Q: What surface of the target does the binder cover?

A: A patch of strands, loops and a short helix on a PRC-barrel domain-containing protein from Actinomycetota, where hydrophobic side chains lie among polar and charged ones. All structures and binding effects here are computed, not measured.

Q: These are the starting sequences.

Target: MWGRSASEVLSLPVRLHGIQLGRPVEALLDPASDRLLGFEIVCGDGARRFLPFAVARLGTDEIALDSALALIDERDVGYYRRRSRTLAEAGYEDPWIDDDGGVHEALSAA

Binder: GEEEFSGDEGEFSEEVKEYVKEHVAHALRNVPSEEREKAARLLAKIRIGQAAEELKEENGKRYRYTDSEFNEIAEEALELAKAEEQ

This is the structural model for those sequences.
């Protein structure tokens, strides 16, 4: 099984070239496929922004982005949230996120 | 611009603006030059917003900030970062 625990990923800081911008508060999924669309993050100014998974890298100690334009501003976050469901709403017991954004249960006891 | 704030409203001191500018300029050292303008605008907005919240907690005043304020800080930070590399 490949991937990382979602709780571990959601504990990582979000950084732009090493600069901490904020931390994730939600993982947003495509309601049809449960693939990860991205992260809703809270930034140092208290504003919520959206980081699409396609332009993010999951590192060992951070969620990284290369461009400030990758981060969707607060006034547009609601549009994406209405078109997704949160990881919590998806009902996984122990969700894991693979490198391609697939979300699945950890292997359960056989 | 249209708010009817009933409490005291504060203005950012030049010291706070300078602090934010210096932090943004320092952070930009790690950012590729073609990304710096975008990063500076985002960072200025985040940092001035954070300063506003901290000052409100310290003295109870609401600190208003505008697009022009974080754009000005961002532009000054970009110039300072360029100067540090020259």
């Amino acid at each position: 099984m490949w991937g990382r625990s979602a709780s571990e990923v959601l504990s990582l800081p979000v950084r732009l070239h090493g600069i901490q911008l904020g931390r994730p508060v939600e993982a947003l999924l495509d309601p049809a496929s449960d693939r990860l669309l991205g992260f809703e993050i809270v930034c140092g100014d208290g504003a919520r922004r959206f980081l699409p998974f396609a332009v993010a890298r999951l590192g060992t100690d951070e969620i990284a982005l290369d461009s400030a334009l990758a981060l969707i501003d607060e006034r547009d976050v609601g549009y994406y949230r209405r078109r997704s469901r949160t990881l919590a709403e998806a009902g996984y017991e122990d969700p894991w996120i693979d490198d391609d954004g697939g979300v699945h249960e950890a292997l359960s006891a056989a | 611009g249209e708010e009817e704030f009933s409490g005291d409203e504060g203005e950012f001191s030049e010291e706070v603006k300078e602090y934010v500018k210096e932090h943004v300029a320092h952070a930009l050292r790690n950012v590729p030059s073609e990304e710096r303008e975008k990063a500076a605008r985002l960072l200025a907005k985040i940092r001035i917003g954070q300063a506003a919240e901290e000052l409100k907690e310290e003295n109870g005043k609401r600190y208003r900030y505008t697009d022009s304020e974080f754009n000005e800080i961002a532009e000054e930070a970009l110039e300072l970062a360029k100067a540090e590399e020259q």

How do they meet?

A: The binder's first helix rests A27 on target I19, and the following loop lays V31 and P32 against target H17. From the second helix, E35, K38, L42, L43, K45 and I46 also reach the target.

Q: The first step combines K38->R and Q50->T. Is this variant a poorer binder than the start?

A: Yes, it is predicted to be far poorer. In the starting design, K38 lies against target L69 and Q50 grazes target G44 and D45. The variant has no reliable docked position, and this step cannot separate the substitutions.

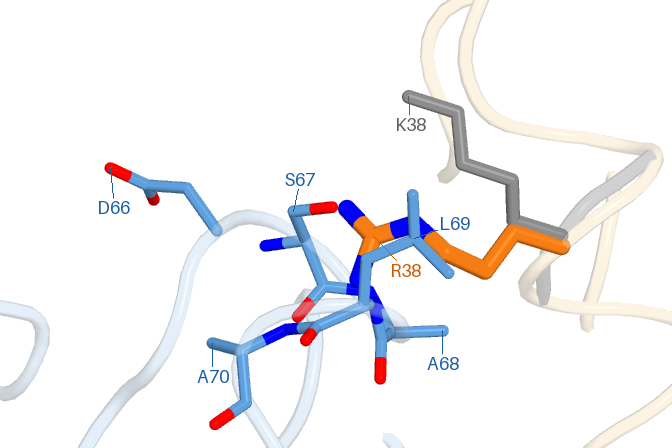
K38->R overlaid on the earlier pose near target S67, A68 and L69, with the old side chain gray, the new one orange and target residues blue. Throughout, dashed lines are the polar contacts of just the one model drawn; only those that persist from model to model count as bonds in the text.

Q: Does A39->N with L42->F retain, exceed or fall short of the running best's binding?

A: It falls far short in the prediction, with no dependable pose. A39 skims target L16 and A68, while L42 nestles against target R49, A68 and L71. Both replacements are larger, so crowding at either site is plausible.

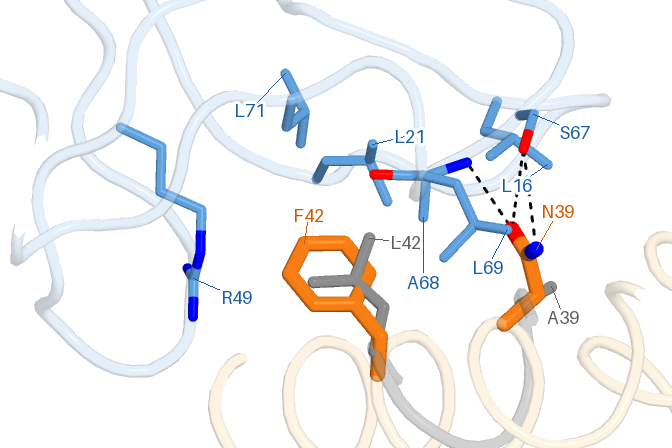
A39->N and L42->F near target L16, R49, A68 and L71.

Q: Is binding enhanced by A27->I?

A: No, predicted binding is greatly diminished. A27 touches target I19, but the isoleucine variant cannot be placed with confidence. Isoleucine branches right beside the backbone, which may fit this helical position poorly.

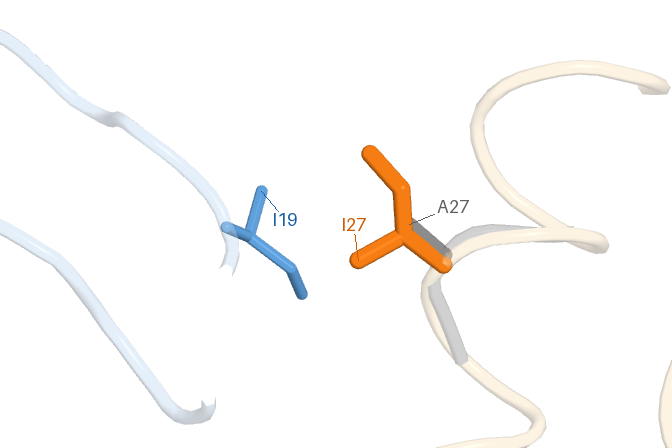
A27->I overlaid on the earlier pose beside target I19.

Q: Does E35->K compromise binding?

A: Yes, severely, as modelled. E35 rests against target S67 and hydrogen-bonds to it. Lysine reverses the charge and cannot accept a hydrogen bond, which may be why no trustworthy pose emerges.

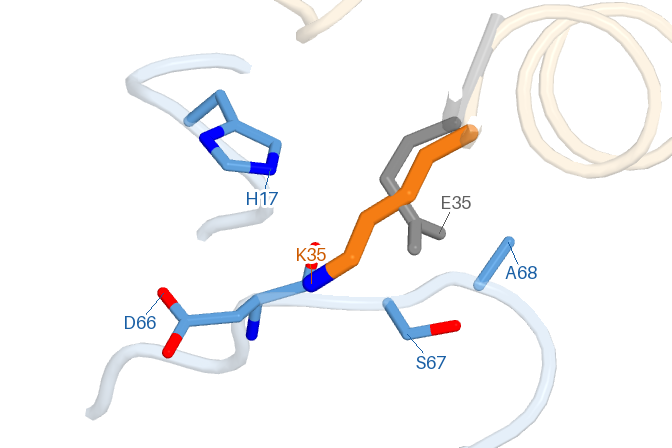
E35->K overlaid on the earlier pose near target D66, S67 and A68.

Q: Would P32->K with K38->R be preferred over the running best?

A: No, the running best is predicted to bind far better. P32 meets target H17 and K38 meets target L69, whereas the variant's placement is uncertain. Losing proline could loosen the loop, though this pair alone cannot show that.

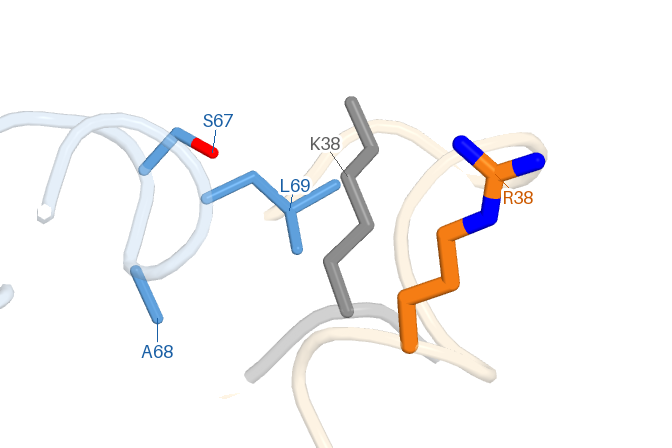
K38->R near target S67, A68 and L69.

Q: Should I expect L43->Q to boost binding?

A: No, expect a steep decline, with no convincing complex. L43 shares target I19 with A27, and a polar amide is probably a poor partner for that hydrophobic side chain.

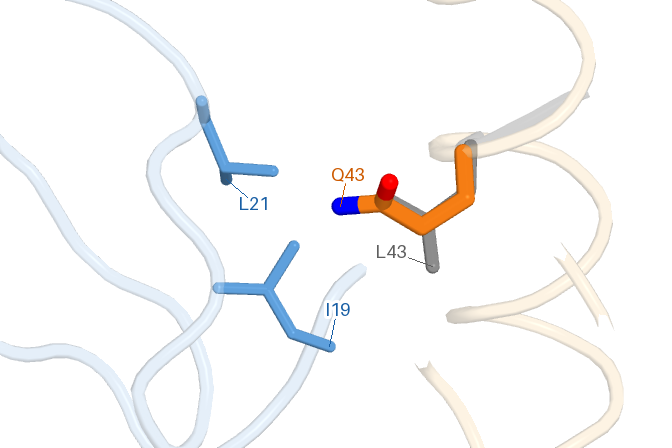
L43->Q overlaid on the earlier pose near target I19 and L21.

Q: Is K38->R on its own a poorer binder?

A: No, it is predicted to be a better one and becomes the running best. Arginine keeps lysine's contact with target L69, and binder E35 gains a hydrogen bond to the target's A68 backbone, so the benefit may be indirect. This points to Q50->T and P32->K as the likely liabilities in the earlier pairs.

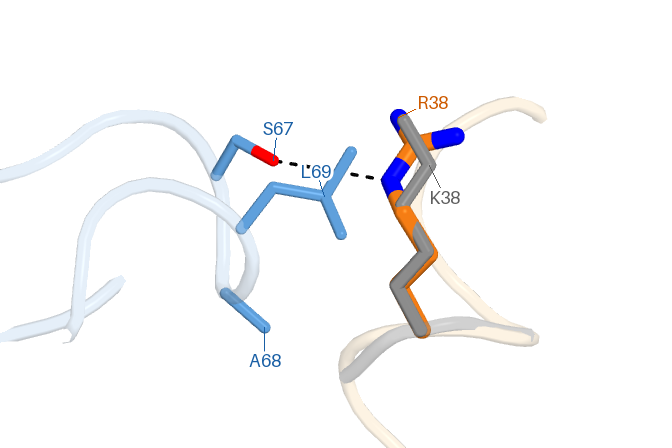
K38->R beside target S67, A68 and L69.

Q: With R38 carried forward, does E35->R retain, exceed or fall short of that binding?

A: Its computed binding falls far short. E35 bonds to target S67 and the A68 backbone, while the arginine variant finds no reliable pose. As with lysine, a long, positive side chain seems unable to replace the carboxylate.

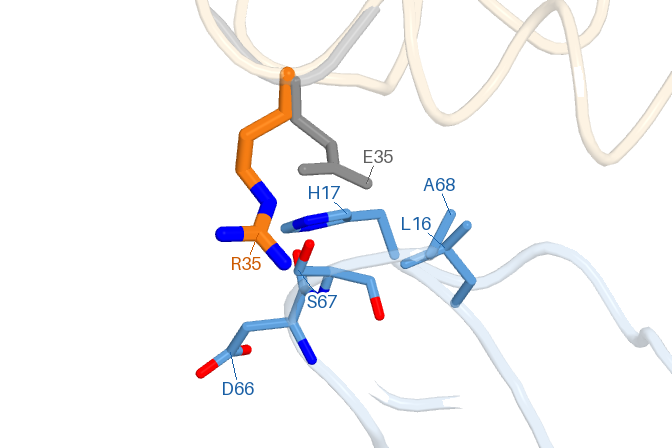
E35->R overlaid on the earlier pose near target S67 and A68.

Q: Is binding enhanced by A27->L with N30->K?

A: Yes, predicted binding is enhanced, and both join R38 in the running best. L27 keeps the contact with target I19. N30 brushed target H17, and K30 brushes both H17 and I19. Binder L42 also engages target L71, as it did at the start. Leucine branches farther out than isoleucine and may cover I19 more comfortably, but the credit belongs to the pair.

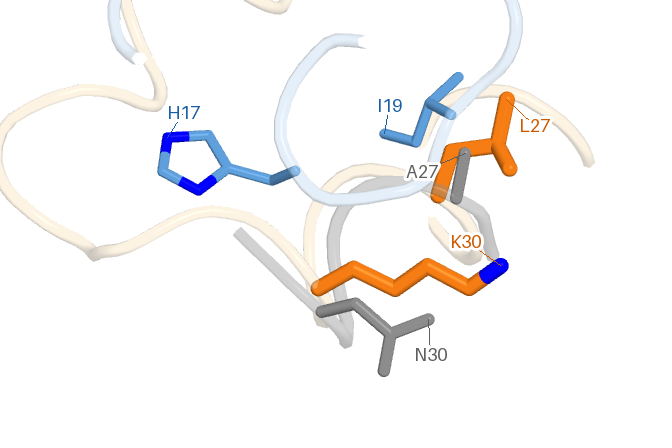
A27->L and N30->K beside target H17 and I19.

Q: Does R38->E compromise binding?

A: No, it roughly matches the running best in the prediction, and R38 stays. Glutamate lies against target L69 just as arginine does, suggesting that positive charge is not essential here.

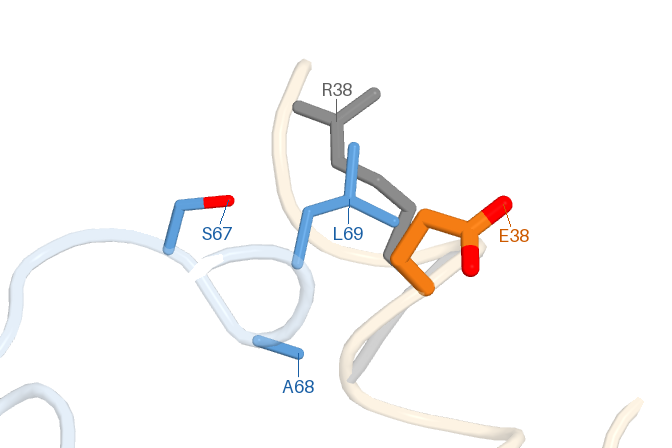
R38->E beside target S67, A68 and L69.

Q: Would A39->E with R47->L be preferred?

A: No, the running best is modelled as binding better. A39 only skims target L16 and A68, whereas E39 hydrogen-bonds to S67 and the A68 backbone and presses against A68 and L69. R47 grazes target I19 and Q20, while L47 settles on I19.

The binder shifts, however. Its L27 gains target L16 and H17, and K30 leans on H17, but P32 leaves H17 and E35 leaves S67. The new contacts apparently do not repay those losses.

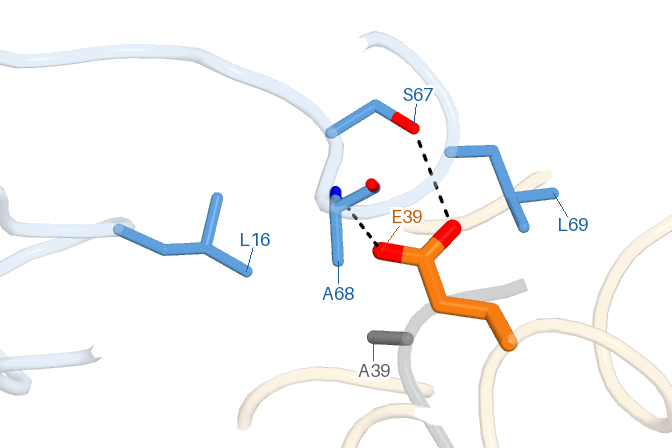
A39->E near target L16, S67, A68 and L69.

Q: Should I expect Q50->T alone to boost binding?

A: No, expect a large decline. The light contacts at this position move from target G44 and D45 to Q20, L21 and G44, and the pose shifts. Binder H23 gains target I19 and L27 gains L16 and H17, but P32 again loses H17 and E35 loses S67. Q50's faint contacts do not explain why it matters so much.

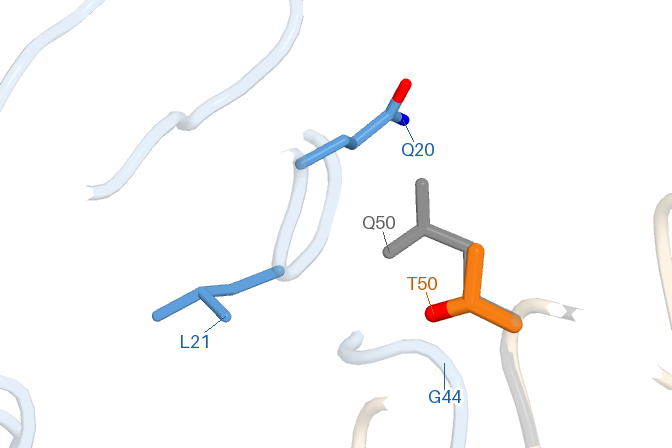
Q50->T near target Q20, L21 and G44, with the old binder overlaid on the new pose.

Q: Is I46->Y with Q50->H a poorer binder?

A: Yes, far poorer by prediction, and without a credible pose. I46 fits against target L21, C43 and G44, with Q50 close by at G44 and D45. Rings may be too bulky here, though either substitution could be responsible.

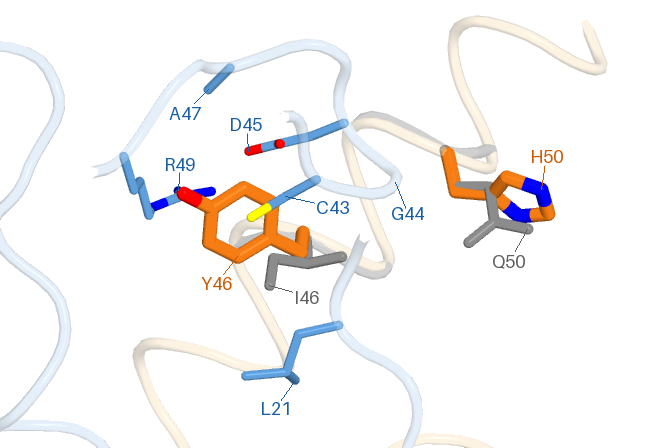
I46->Y and Q50->H overlaid on the earlier pose near target L21, C43, G44 and D45.

Q: Does L27->F with L43->W retain, exceed or fall short of the running best's binding?

A: It is predicted to fall far short, with no well-defined docking. Both leucines touch target I19. The replacements remain hydrophobic, so the likelier problem is excess bulk at one or both positions.

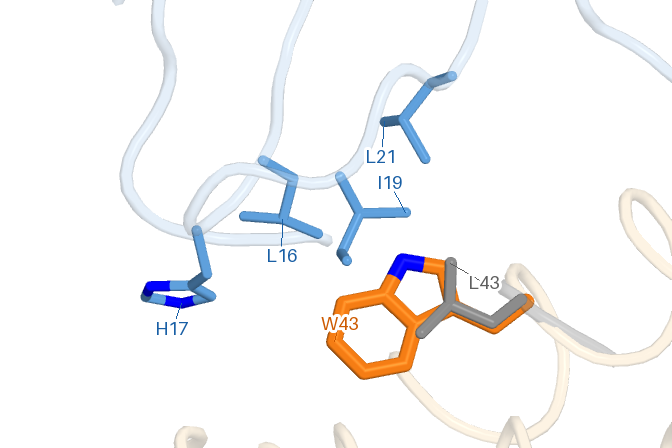
L43->W near target L16, H17, I19 and L21.

Q: Is binding enhanced by R38->K with L42->F?

A: No, computed binding is sharply diminished and the pose becomes unreliable. R38 contacts target L69, and L42 contacts R49, A68 and L71. Lysine was tolerated in the starting design, while phenylalanine appears in both this pair and an earlier unsuccessful one. That makes L42->F the stronger suspect, although it is never tried alone.

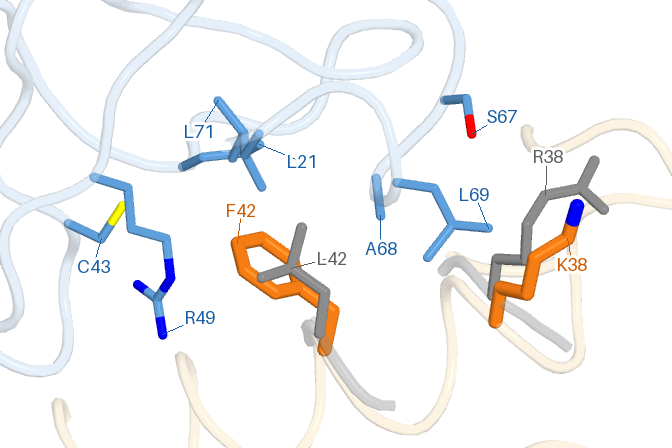
R38->K and L42->F near target R49, A68, L69 and L71.

Q: Does A39->E alone compromise binding?

A: Yes, heavily, according to the prediction. In place of alanine's light touch, E39 again bonds to target S67 and the A68 backbone and meets A68 and L69. The binder shifts, bringing its H23 onto target I19 and L27 onto L16 and H17, while P32 and E35 lose their partners. E39 seems to displace E35 from S67. The milder loss alongside R47->L suggests that L47 partly compensates, perhaps through target I19.

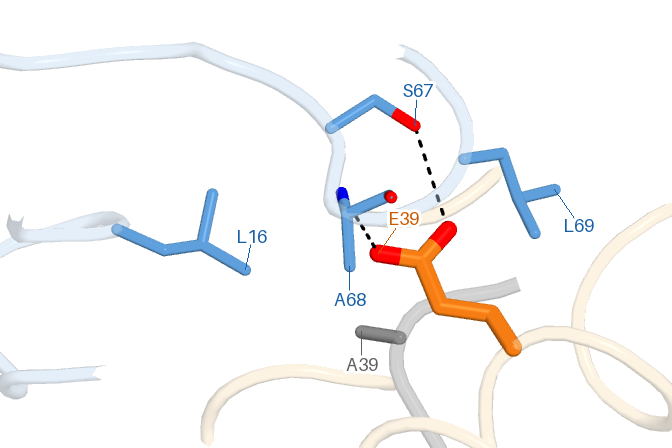
A39->E beside target L16, S67, A68 and L69.

Q: Would E35->Q be preferred over the running best?

A: No, the running best is predicted to bind better. Q35 gives up glutamate's bond to target S67 and touches L69 instead. In the shifted pose, binder H23 gains target I19 and L27 gains L16 and H17, but P32 loses H17 and L42 loses R49 and L71. Even a similarly shaped amide seems unable to stand in for the carboxylate.

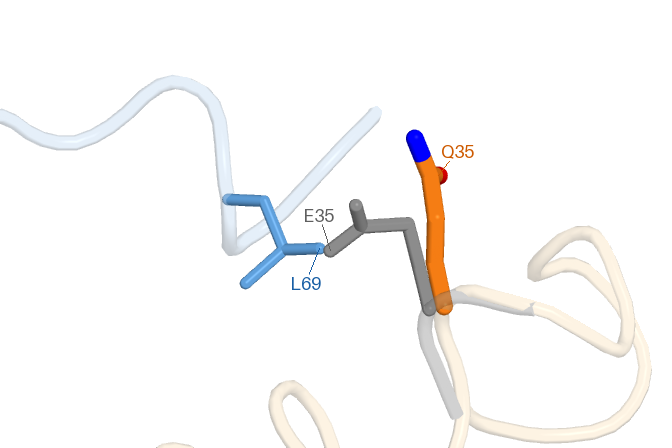
E35->Q beside target L69, with the old binder overlaid on the new pose.

Q: Which design is best overall?

A: The one carrying A27->L, N30->K and K38->R. It is predicted to bind better than the start, with a confidently modelled interface.

Its sequence is: GEEEFSGDEGEFSEEVKEYVKEHVAHLLRKVPSEERERAARLLAKIRIGQAAEELKEENGKRYRYTDSEFNEIAEEALELAKAEEQ

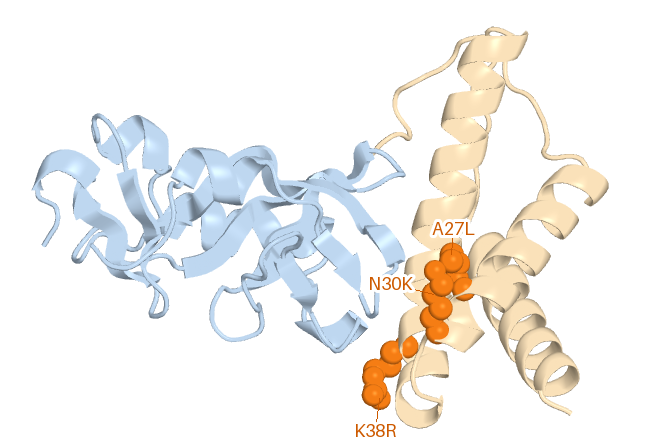
The final complex, with the target pale blue, the binder pale orange and side chains that differ from the start as orange spheres.

Q: What does this target want from a binder?

A: The predictions favor aliphatic side chains of moderate size on its hydrophobic patch. Binder L27 and L43 cover target I19, L42 meets R49, A68 and L71, and I46 meets L21, C43 and G44. The gain with L27 comes together with K30.

Around that patch, they favor binder E35 bonding to target S67, P32 against H17, and arginine or glutamate at 38 against L69. Binder K45 forms a salt bridge with target D73 despite lying near the like-charged R49, but it is never varied.

They also favor keeping the binder's small A39 and its Q50, and avoiding isoleucine at 27, glutamine at 43, and a positive or amide side chain at 35. Aromatic rings at 27, 42, 43 and 46 look risky, though they appear only in pairs of substitutions. Extra contacts are no gain in themselves: every variant that shifts the binder and pulls P32 off target H17 is predicted to bind worse.